# A nanobody against a SAM domain-containing protein from Pleosporales

The surface we are looking at belongs to a SAM domain-containing protein from Pleosporales. It combines a short strand bearing two neighbouring tryptophans, helices dotted with lysines, and a phenylalanine near the start of the chain.

Target: MSFRALPQSADRKTLFAKLGLNDQVHRLMLEEAARSRDRLSIDPQNLTPHAKSNARVAQPYKWDQLSEMAKYSAQKDLAKYASEYTKPYYEQGWWTNGDNEENWVARWYLWHSFRYRDNRDNRGQVCE

Starting nanobody: QVQLQQSGGGLVQAGGSLRLSCAASGRTANRISVGWFRQAPGKEREFVGGISLRTSFTTYADSVRGRFTISRDDAKATVYLQMNSLKPEDTAVYYCATGRFGLYGRREEGFDIWGQGTQVTVSS

The two are predicted to dock like this:
């Protein structure tokens, strides 16, 4: 298996295989990520400049409205303050691409937390 | 580019202790982890333990857990492997390595820069 960061869009099966996850730990990580999502989604300082200038943008903010700086900071905090049960899995996620330090495990859970919230809020839309 | 210089090996009696050092020089900004590996003659290189440079999280192979400890000194850009209660089966060439990834699966493929190796010999 290639030693690479998974993209945030990787499916659950690929994530589990790469990290050695089970359902119990996965649920704990989802809970941690949901709390991080909620904090990230309410602070207007986390918005992109474009989103800040748009009067129609409202809380809770969507993933594409948030700056990469805010997303990176949230990923770092999620991994840093993870519980004893989830921390070993987040520790597998640290990497550098060029000058940037990122955590692809934390990013996966954070992005999917937004996706879950936003798809559940869209009545009549089939979840993908 | 980063370079790793190892030191601290040698001959020791069973039950004794050694501390290995792994000093980094050059560009270290993109280094995420340090792993320790060892290779006995005629055997595959195996993971001993590692430390996250991001969080100081450590992990160890079962065969050394409780006997070996990894620590770091940021001012000296050095990672240490403290080896206590040494056994003859710990005899090997020990390598430190650093990578751009976390301690994924304790696998050497996550480490792209390696130290030169240090012999540790434990006599009965």
């Amino acid at each position: 298996m290639s030693f690479r960061a998974l993209p945030q869009s990787a499916d659950r099966k690929t994530l589990f295989a790469k990290l050695g996850l089970n359902d119990q730990v996965h649920r704990l990580m989802l809970e941690e990520a949901a709390r991080s999502r909620d904090r990230l989604s309410i602070d207007p300082q986390n918005l992109t400049p474009h989103a800040k200038s748009n009067a129609r943008v409202a809380q809770p903010y969507k993933w594409d409205q948030l700056s990469e700086m805010a997303k990176y900071s949230a990923q770092k905090d999620l991994a840093k303050y993870a519980s004893e049960y989830t921390k070993p899995y987040y520790e597998q996620g640290w990497w550098t691409n060029g000058d940037n330090e990122e955590n692809w495990v934390a990013r996966w859970y954070l992005w999917h937390s937004f996706r879950y919230r936003d798809n559940r809020d869209n009545r009549g839309q089939v979840c993908e | 580019q980063v370079q790793l210089q190892q030191s601290g090996g040698g001959l020791v009696q069973a039950g004794g202790s050694l501390r290995l050092s792994c000093a980094a020089s050059g560009r270290t900004a993109n280094r995420i982890s340090v792993g320790w590996f060892r290779q006995a003659p005629g055997k595959e290189r195996e993971f001993v333990g590692g430390i996250s440079l991001r969080t100081s999280f450590t992990t160890y192979a079962d065969s050394v857990r409780g006997r070996f400890t990894i620590s770091r000194d940021d001012a000296k850009a050095t990672v240490y492997l403290q080896m206590n209660s040494l056994k003859p089966e710990d005899t090997a060439v020990y390598y430190c390595a650093t990578g751009r990834f976390g301690l994924y699966g304790r696998r050497e493929e996550g480490f792209d820069i390696w130290g030169q190796g240090t012999q540790v010999t434990v006599s009965s």

Every structure and binding outcome here came from a prediction model, and none was measured. Numbering runs sequentially along each chain, with no antibody scheme. Each candidate was made from the baseline, the best design up to that point.

## CDR3 and its neighbouring loops

The first candidate swapped S to Q at position 52, R to Y at 100, G to Y at 102 and Y to F at 104. It was predicted to bind more weakly, so the starting nanobody remained the baseline. Neither could be placed reliably on the target, leaving no contacts to explain the difference.

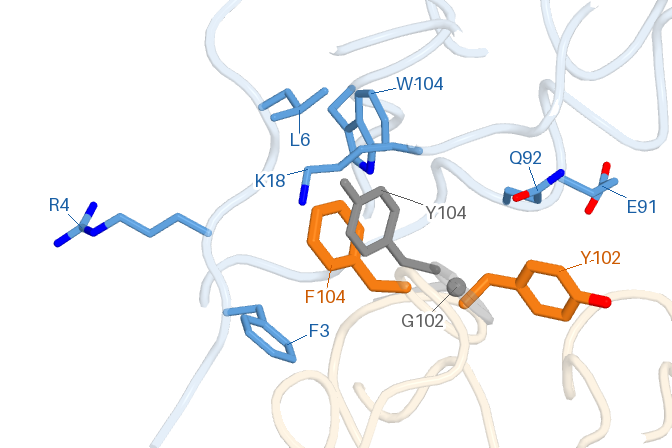
Y to F at 104 and G to Y at 102 near target F3, E91 and Q92, with the old binder laid onto the new pose (old side chains gray, new orange, target blue). Dashes in these pictures mark polar contacts in a single prediction; the description keeps to bonds found in a majority of the models.

Next came F to Y at position 57, G to A at 102 and R to L at 107. These swaps were predicted to boost binding greatly and were carried forward. A defined pose emerged, with binder A102 against target Q92 and W94 and a backbone hydrogen bond joining it to W94. Alanine is less flexible than glycine and may have steadied the loop. Binder Y57 and L107 made no consistent contact, though either could have helped indirectly.

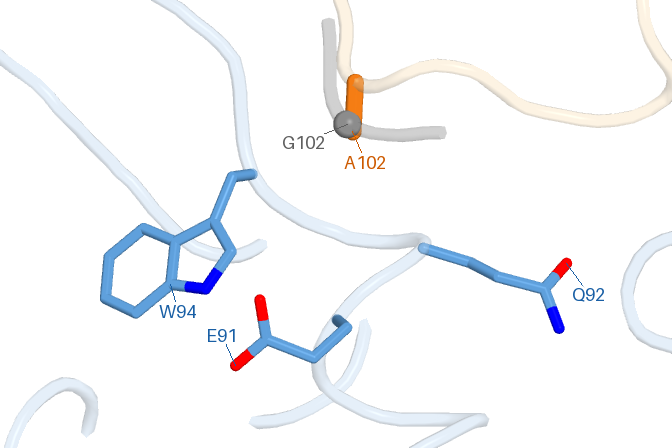
G to A at 102, beside target E91, Q92 and W94.

Swapping Y to R at position 104, E to M at 109 and D to Y at 112 made the nanobody far less likely to bind, by the model. The baseline's Y104 had touched target F3, K18, L19 and Q92, hydrogen-bonding to the K18 and L19 backbone, while its E109 met F3. The candidate had no dependable pose, and no single swap could be blamed.

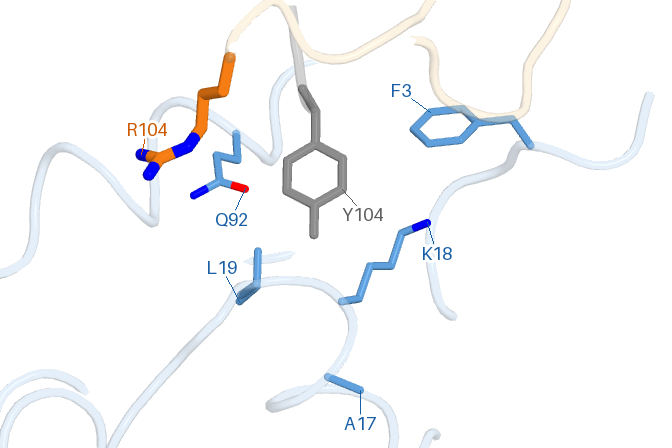
Y to R at 104, laid onto the earlier pose near target F3, K18 and L19.

## Along the tryptophan strand

The next candidate carried R to E at position 27, I to A at 32, F to D at 101 and A to L at 102. Predicted binding diminished sharply, and the pose became uncertain. Binder R27 had formed a salt bridge with target D99, while binder I32 and F101 both touched target W95. Reversing that charge and stripping away hydrophobic surface were plausible costs.

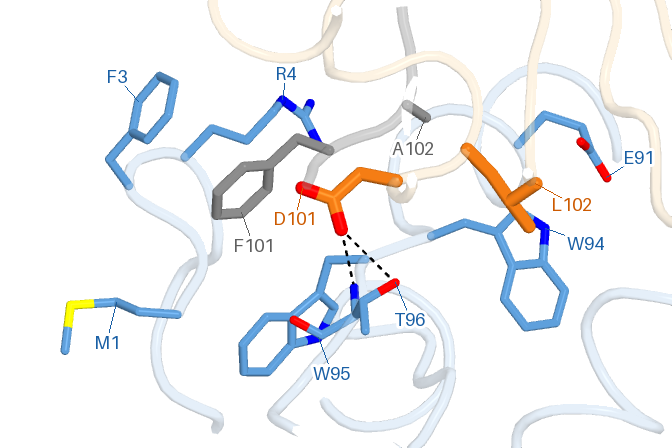
A to L at 102 and F to D at 101, with target F3, W94 and W95.

With R to Y at position 27 and A to M at 102, binding was predicted to be weaker. Binder M102 kept alanine's contacts, but the salt bridge to target D99 became a hydrogen bond, and binder N30 stopped resting on target T96. The cost may therefore have arisen in CDR1.

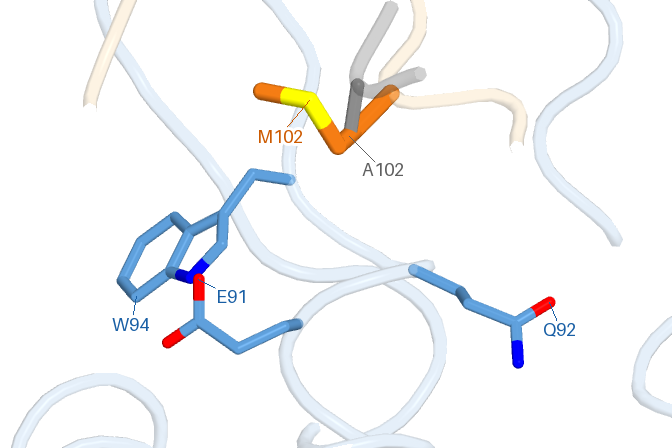
A to M at 102, beside target Q92 and W94.

Then came I to T at position 32, R to K at 100 and D to E at 112, which were predicted to diminish binding greatly. No reliable pose remained. Binder I32 had lain against target W94 and W95, which probably suited polar threonine less well. Binder R100 had hydrogen-bonded to the target's T96 backbone, and lysine keeps arginine's charge without its bonding geometry.

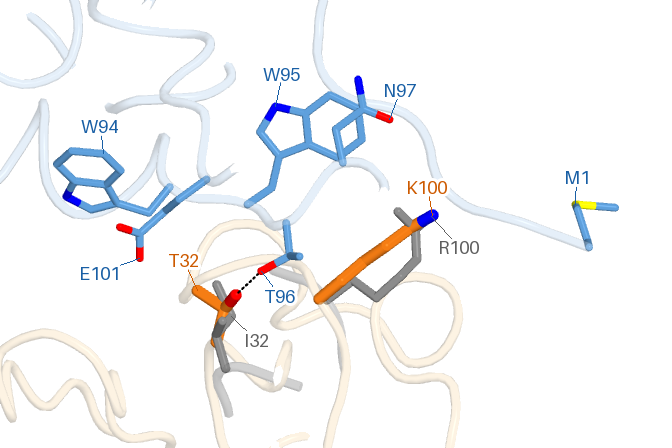
R to K at 100 and I to T at 32, with target W94, W95 and T96.

A candidate with F to Y at position 101 and Y to F at 104 was less likely to bind, by the model. Lacking the hydroxyl, binder F104 lost the hydrogen bonds to target K18 and L19 and touched only Q92. Binder Y101 also lost target A5, and binder R54 left target W94. New CDR2 contacts with target E91 and P88 apparently did not compensate.

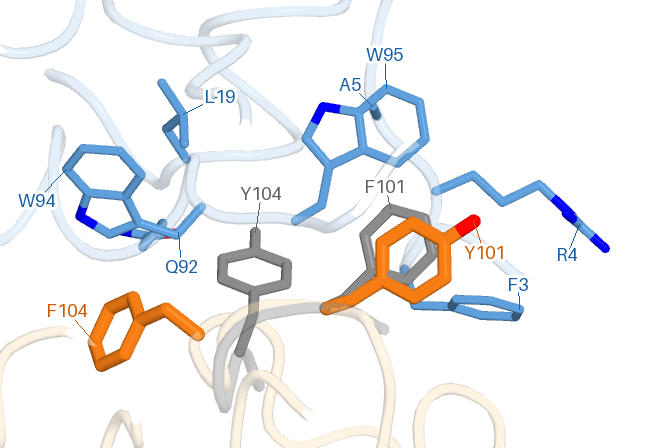
F to Y at 101 and Y to F at 104, with target F3, L19, Q92 and W95.

## Where strand and helices meet

The swaps R to M at position 54 and D to Y at 112 were predicted to boost binding, and this candidate became the baseline. Binder M54 gave up arginine's salt bridges to target E91 and E101 but still lay against W94 and E101. As the pose shifted, binder T55 gained a hydrogen bond to target E91, and binder Y112 one to target R4. Flexible, nonpolar methionine may suit the tryptophan ring, although the two swaps were not separated.

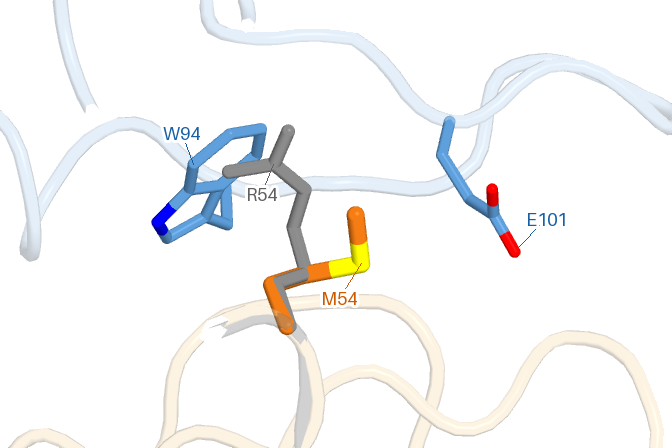
R to M at 54 near target W94 and E101, with the old binder laid onto the new pose.

Another candidate combined I to F at position 32, S to A at 33, A to G at 102 and Y to R at 104. It was predicted to bind more tightly and took over as the baseline. The pose moved again, and binder F32 kept isoleucine's contacts with target W94 and W95 while adding T96 and E101, plausibly through its broader ring. Binder Y104 had by then been lying on target E91 and Q92, whereas its replacement reached K18 and L19 and hydrogen-bonded to Q92 and the A17 backbone. Binder G102 lost the backbone bond to target W94, and binder A33 made no lasting contact. The gain belonged to the set as a whole.

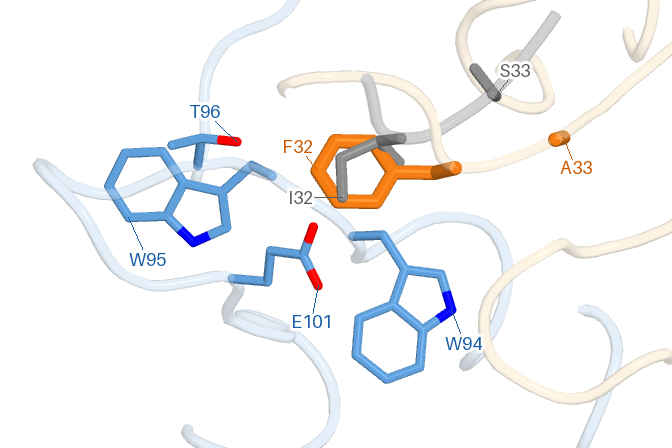
I to F at 32 and S to A at 33, with target W94, W95, T96 and E101.

Swapping F to N at position 32, R to P at 100 and R to G at 104 gave much weaker predicted binding. The model found no settled pose. Binder R100 had touched target F3 and W95 and hydrogen-bonded to the W94 backbone. Proline cannot donate such a bond, and all three swaps shortened side chains that had reached the target.

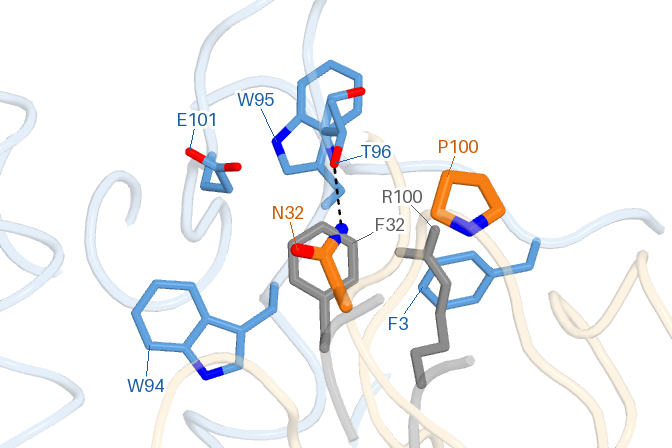
F to N at 32 and R to P at 100, with target F3, W94 and W95.

With F to L at position 32, M to R at 54 and R to F at 104, the nanobody was far less likely to bind, by the model. Its placement was unresolved. Leucine may have covered less of the target strand, and phenylalanine's side chain could not replace the hydrogen bond to target A17.

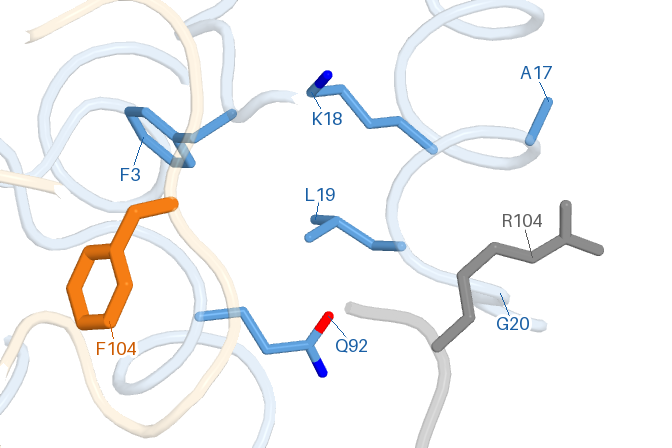
R to F at 104, laid onto the earlier pose near target A17, K18 and L19.

Next were N to S at position 30, F to I at 32 and M to R at 54, together predicted to diminish binding greatly. Binder S30 lost the hydrogen bond to target T96, and binder I32 touched only the tryptophans. Binder R54 formed a salt bridge with target E101 but sat close to target K76, where repulsion may have offset that attraction.

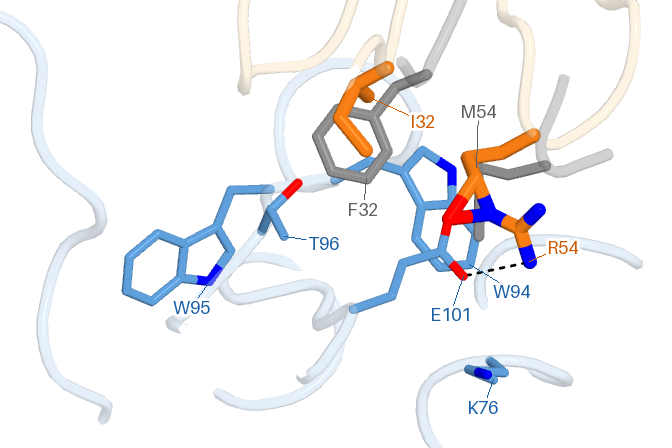
F to I at 32 and M to R at 54, with target K76, W94, W95 and E101.

## The helical flanks

A further candidate had N to K at position 30, T to V at 55, F to L at 101 and L to I at 103. It was predicted to bind far more weakly. Valine resembles threonine without its hydroxyl, and binder V55 lost the hydrogen bond to target E91. Binder K30 lost the bond to target T96, while binder I103 met target Y89 instead of K18 and Q92.

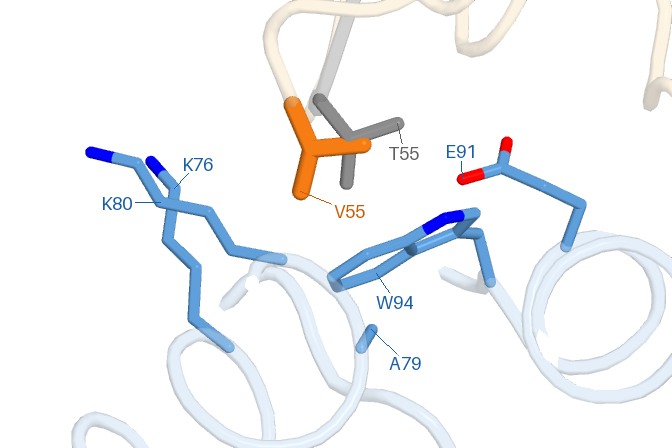
T to V at 55, among target A79, K80, E91 and W94.

Changing Y to H at position 57, F to V at 101 and R to Y at 104 made binding much less likely, by the model. In a shifted pose, binder Y104 sat on target P88 and E91 instead of reaching A17, K18 and L19. The binder's smaller H57 kept target K87 but lost P88 and E91, and binder V101 made no regular contact.

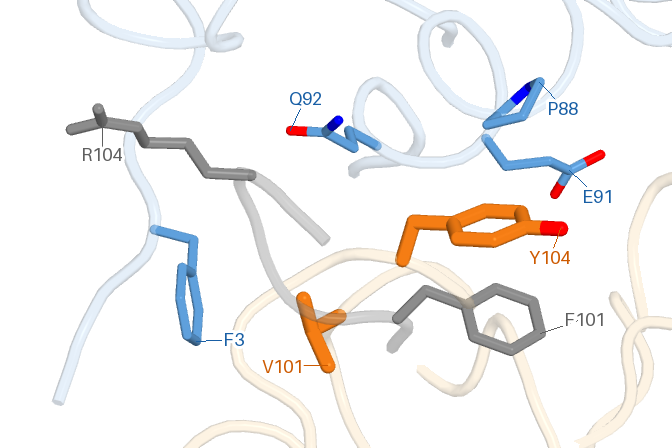
R to Y at 104 and F to V at 101 near target P88 and E91, with the old binder laid onto the new pose.

The combination of F to I at position 32, M to R at 54, R to P at 100 and R to Y at 104 was predicted to diminish binding severely. No trustworthy pose emerged. Binder I32, R54 and Y104 had coexisted in an earlier, well-placed baseline, so suspicion fell on the proline, though the surrounding sequence differed too.

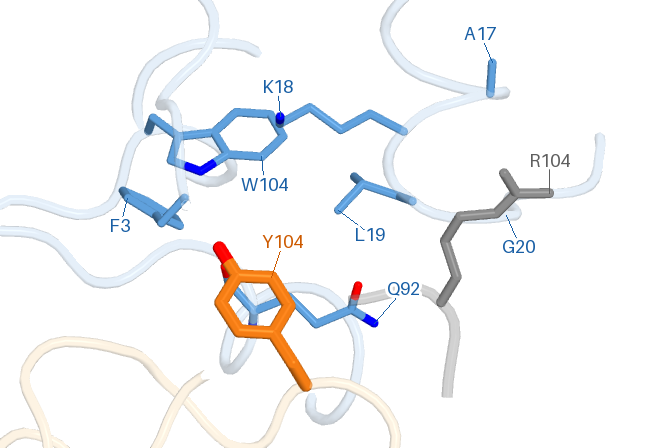
R to Y at 104, laid onto the earlier pose near target A17, K18 and L19.

Another candidate brought F to Y at position 32, S to K at 52, R to D at 100 and R to W at 106. Its predicted binding was far weaker, and its pose undefined. Aspartate probably fitted poorly where arginine had lain against target F3 and W95, and bulky lysine may have disrupted the hydrogen bond that binder S52 had made to target E91.

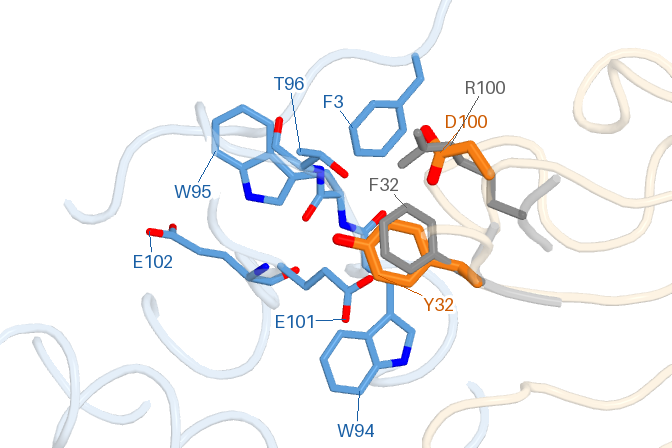
F to Y at 32 and R to D at 100, laid onto the earlier pose near target F3, W94 and W95.

Pairing M to R at position 54 with R to W at 104 left the nanobody much less likely to bind, by the model. It could not be positioned reliably. Charge returned to the position facing target W94, and a rigid ring may have been unable to follow arginine's path to target A17.

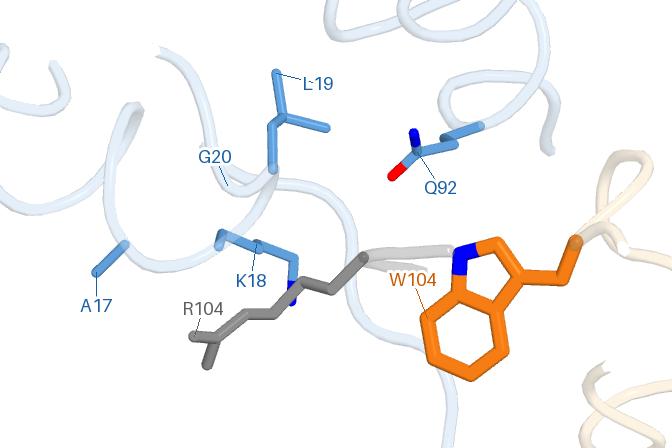
R to W at 104, laid onto the earlier pose near target A17, K18 and L19.

## The whole interface

The ninth candidate was the best overall, predicted to bind far more tightly than the start, with moderate confidence in its interface. It carried F32, A33, M54, Y57, R104, L107 and Y112, with position 102 back at glycine.

Final nanobody: QVQLQQSGGGLVQAGGSLRLSCAASGRTANRFAVGWFRQAPGKEREFVGGISLMTSYTTYADSVRGRFTISRDDAKATVYLQMNSLKPEDTAVYYCATGRFGLRGRLEEGFYIWGQGTQVTVSS

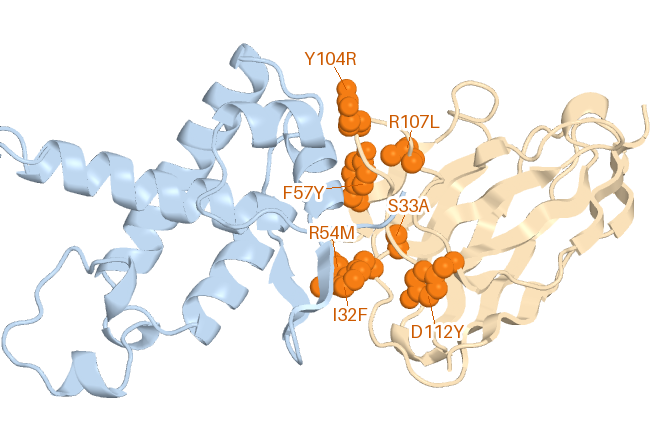
The final complex, with the target pale blue, the binder pale orange and side chains that differ from the start as orange spheres.

So what did this target want? Swaps always came in groups, so each preference is an inference. Over the target's tryptophan strand, the predictions favored phenylalanine at binder position 32, uncharged methionine at 54 and a long, hydrogen-bonding arginine at 100, with asparagine at 30 bonding to target T96. Around target E91, they favored small hydroxyl side chains at binder positions 52 and 55 and tyrosine at 57. Toward target K18, they favored leucine at binder position 103 and arginine at 104, although that arginine also appeared in a much poorer candidate.

The predictions went against sets of swaps that put small or polar residues at binder position 32, restored charge at 54, replaced arginine at 100, exceeded alanine's size at 102, or cost position 104 its hydrogen bonding to the target backbone.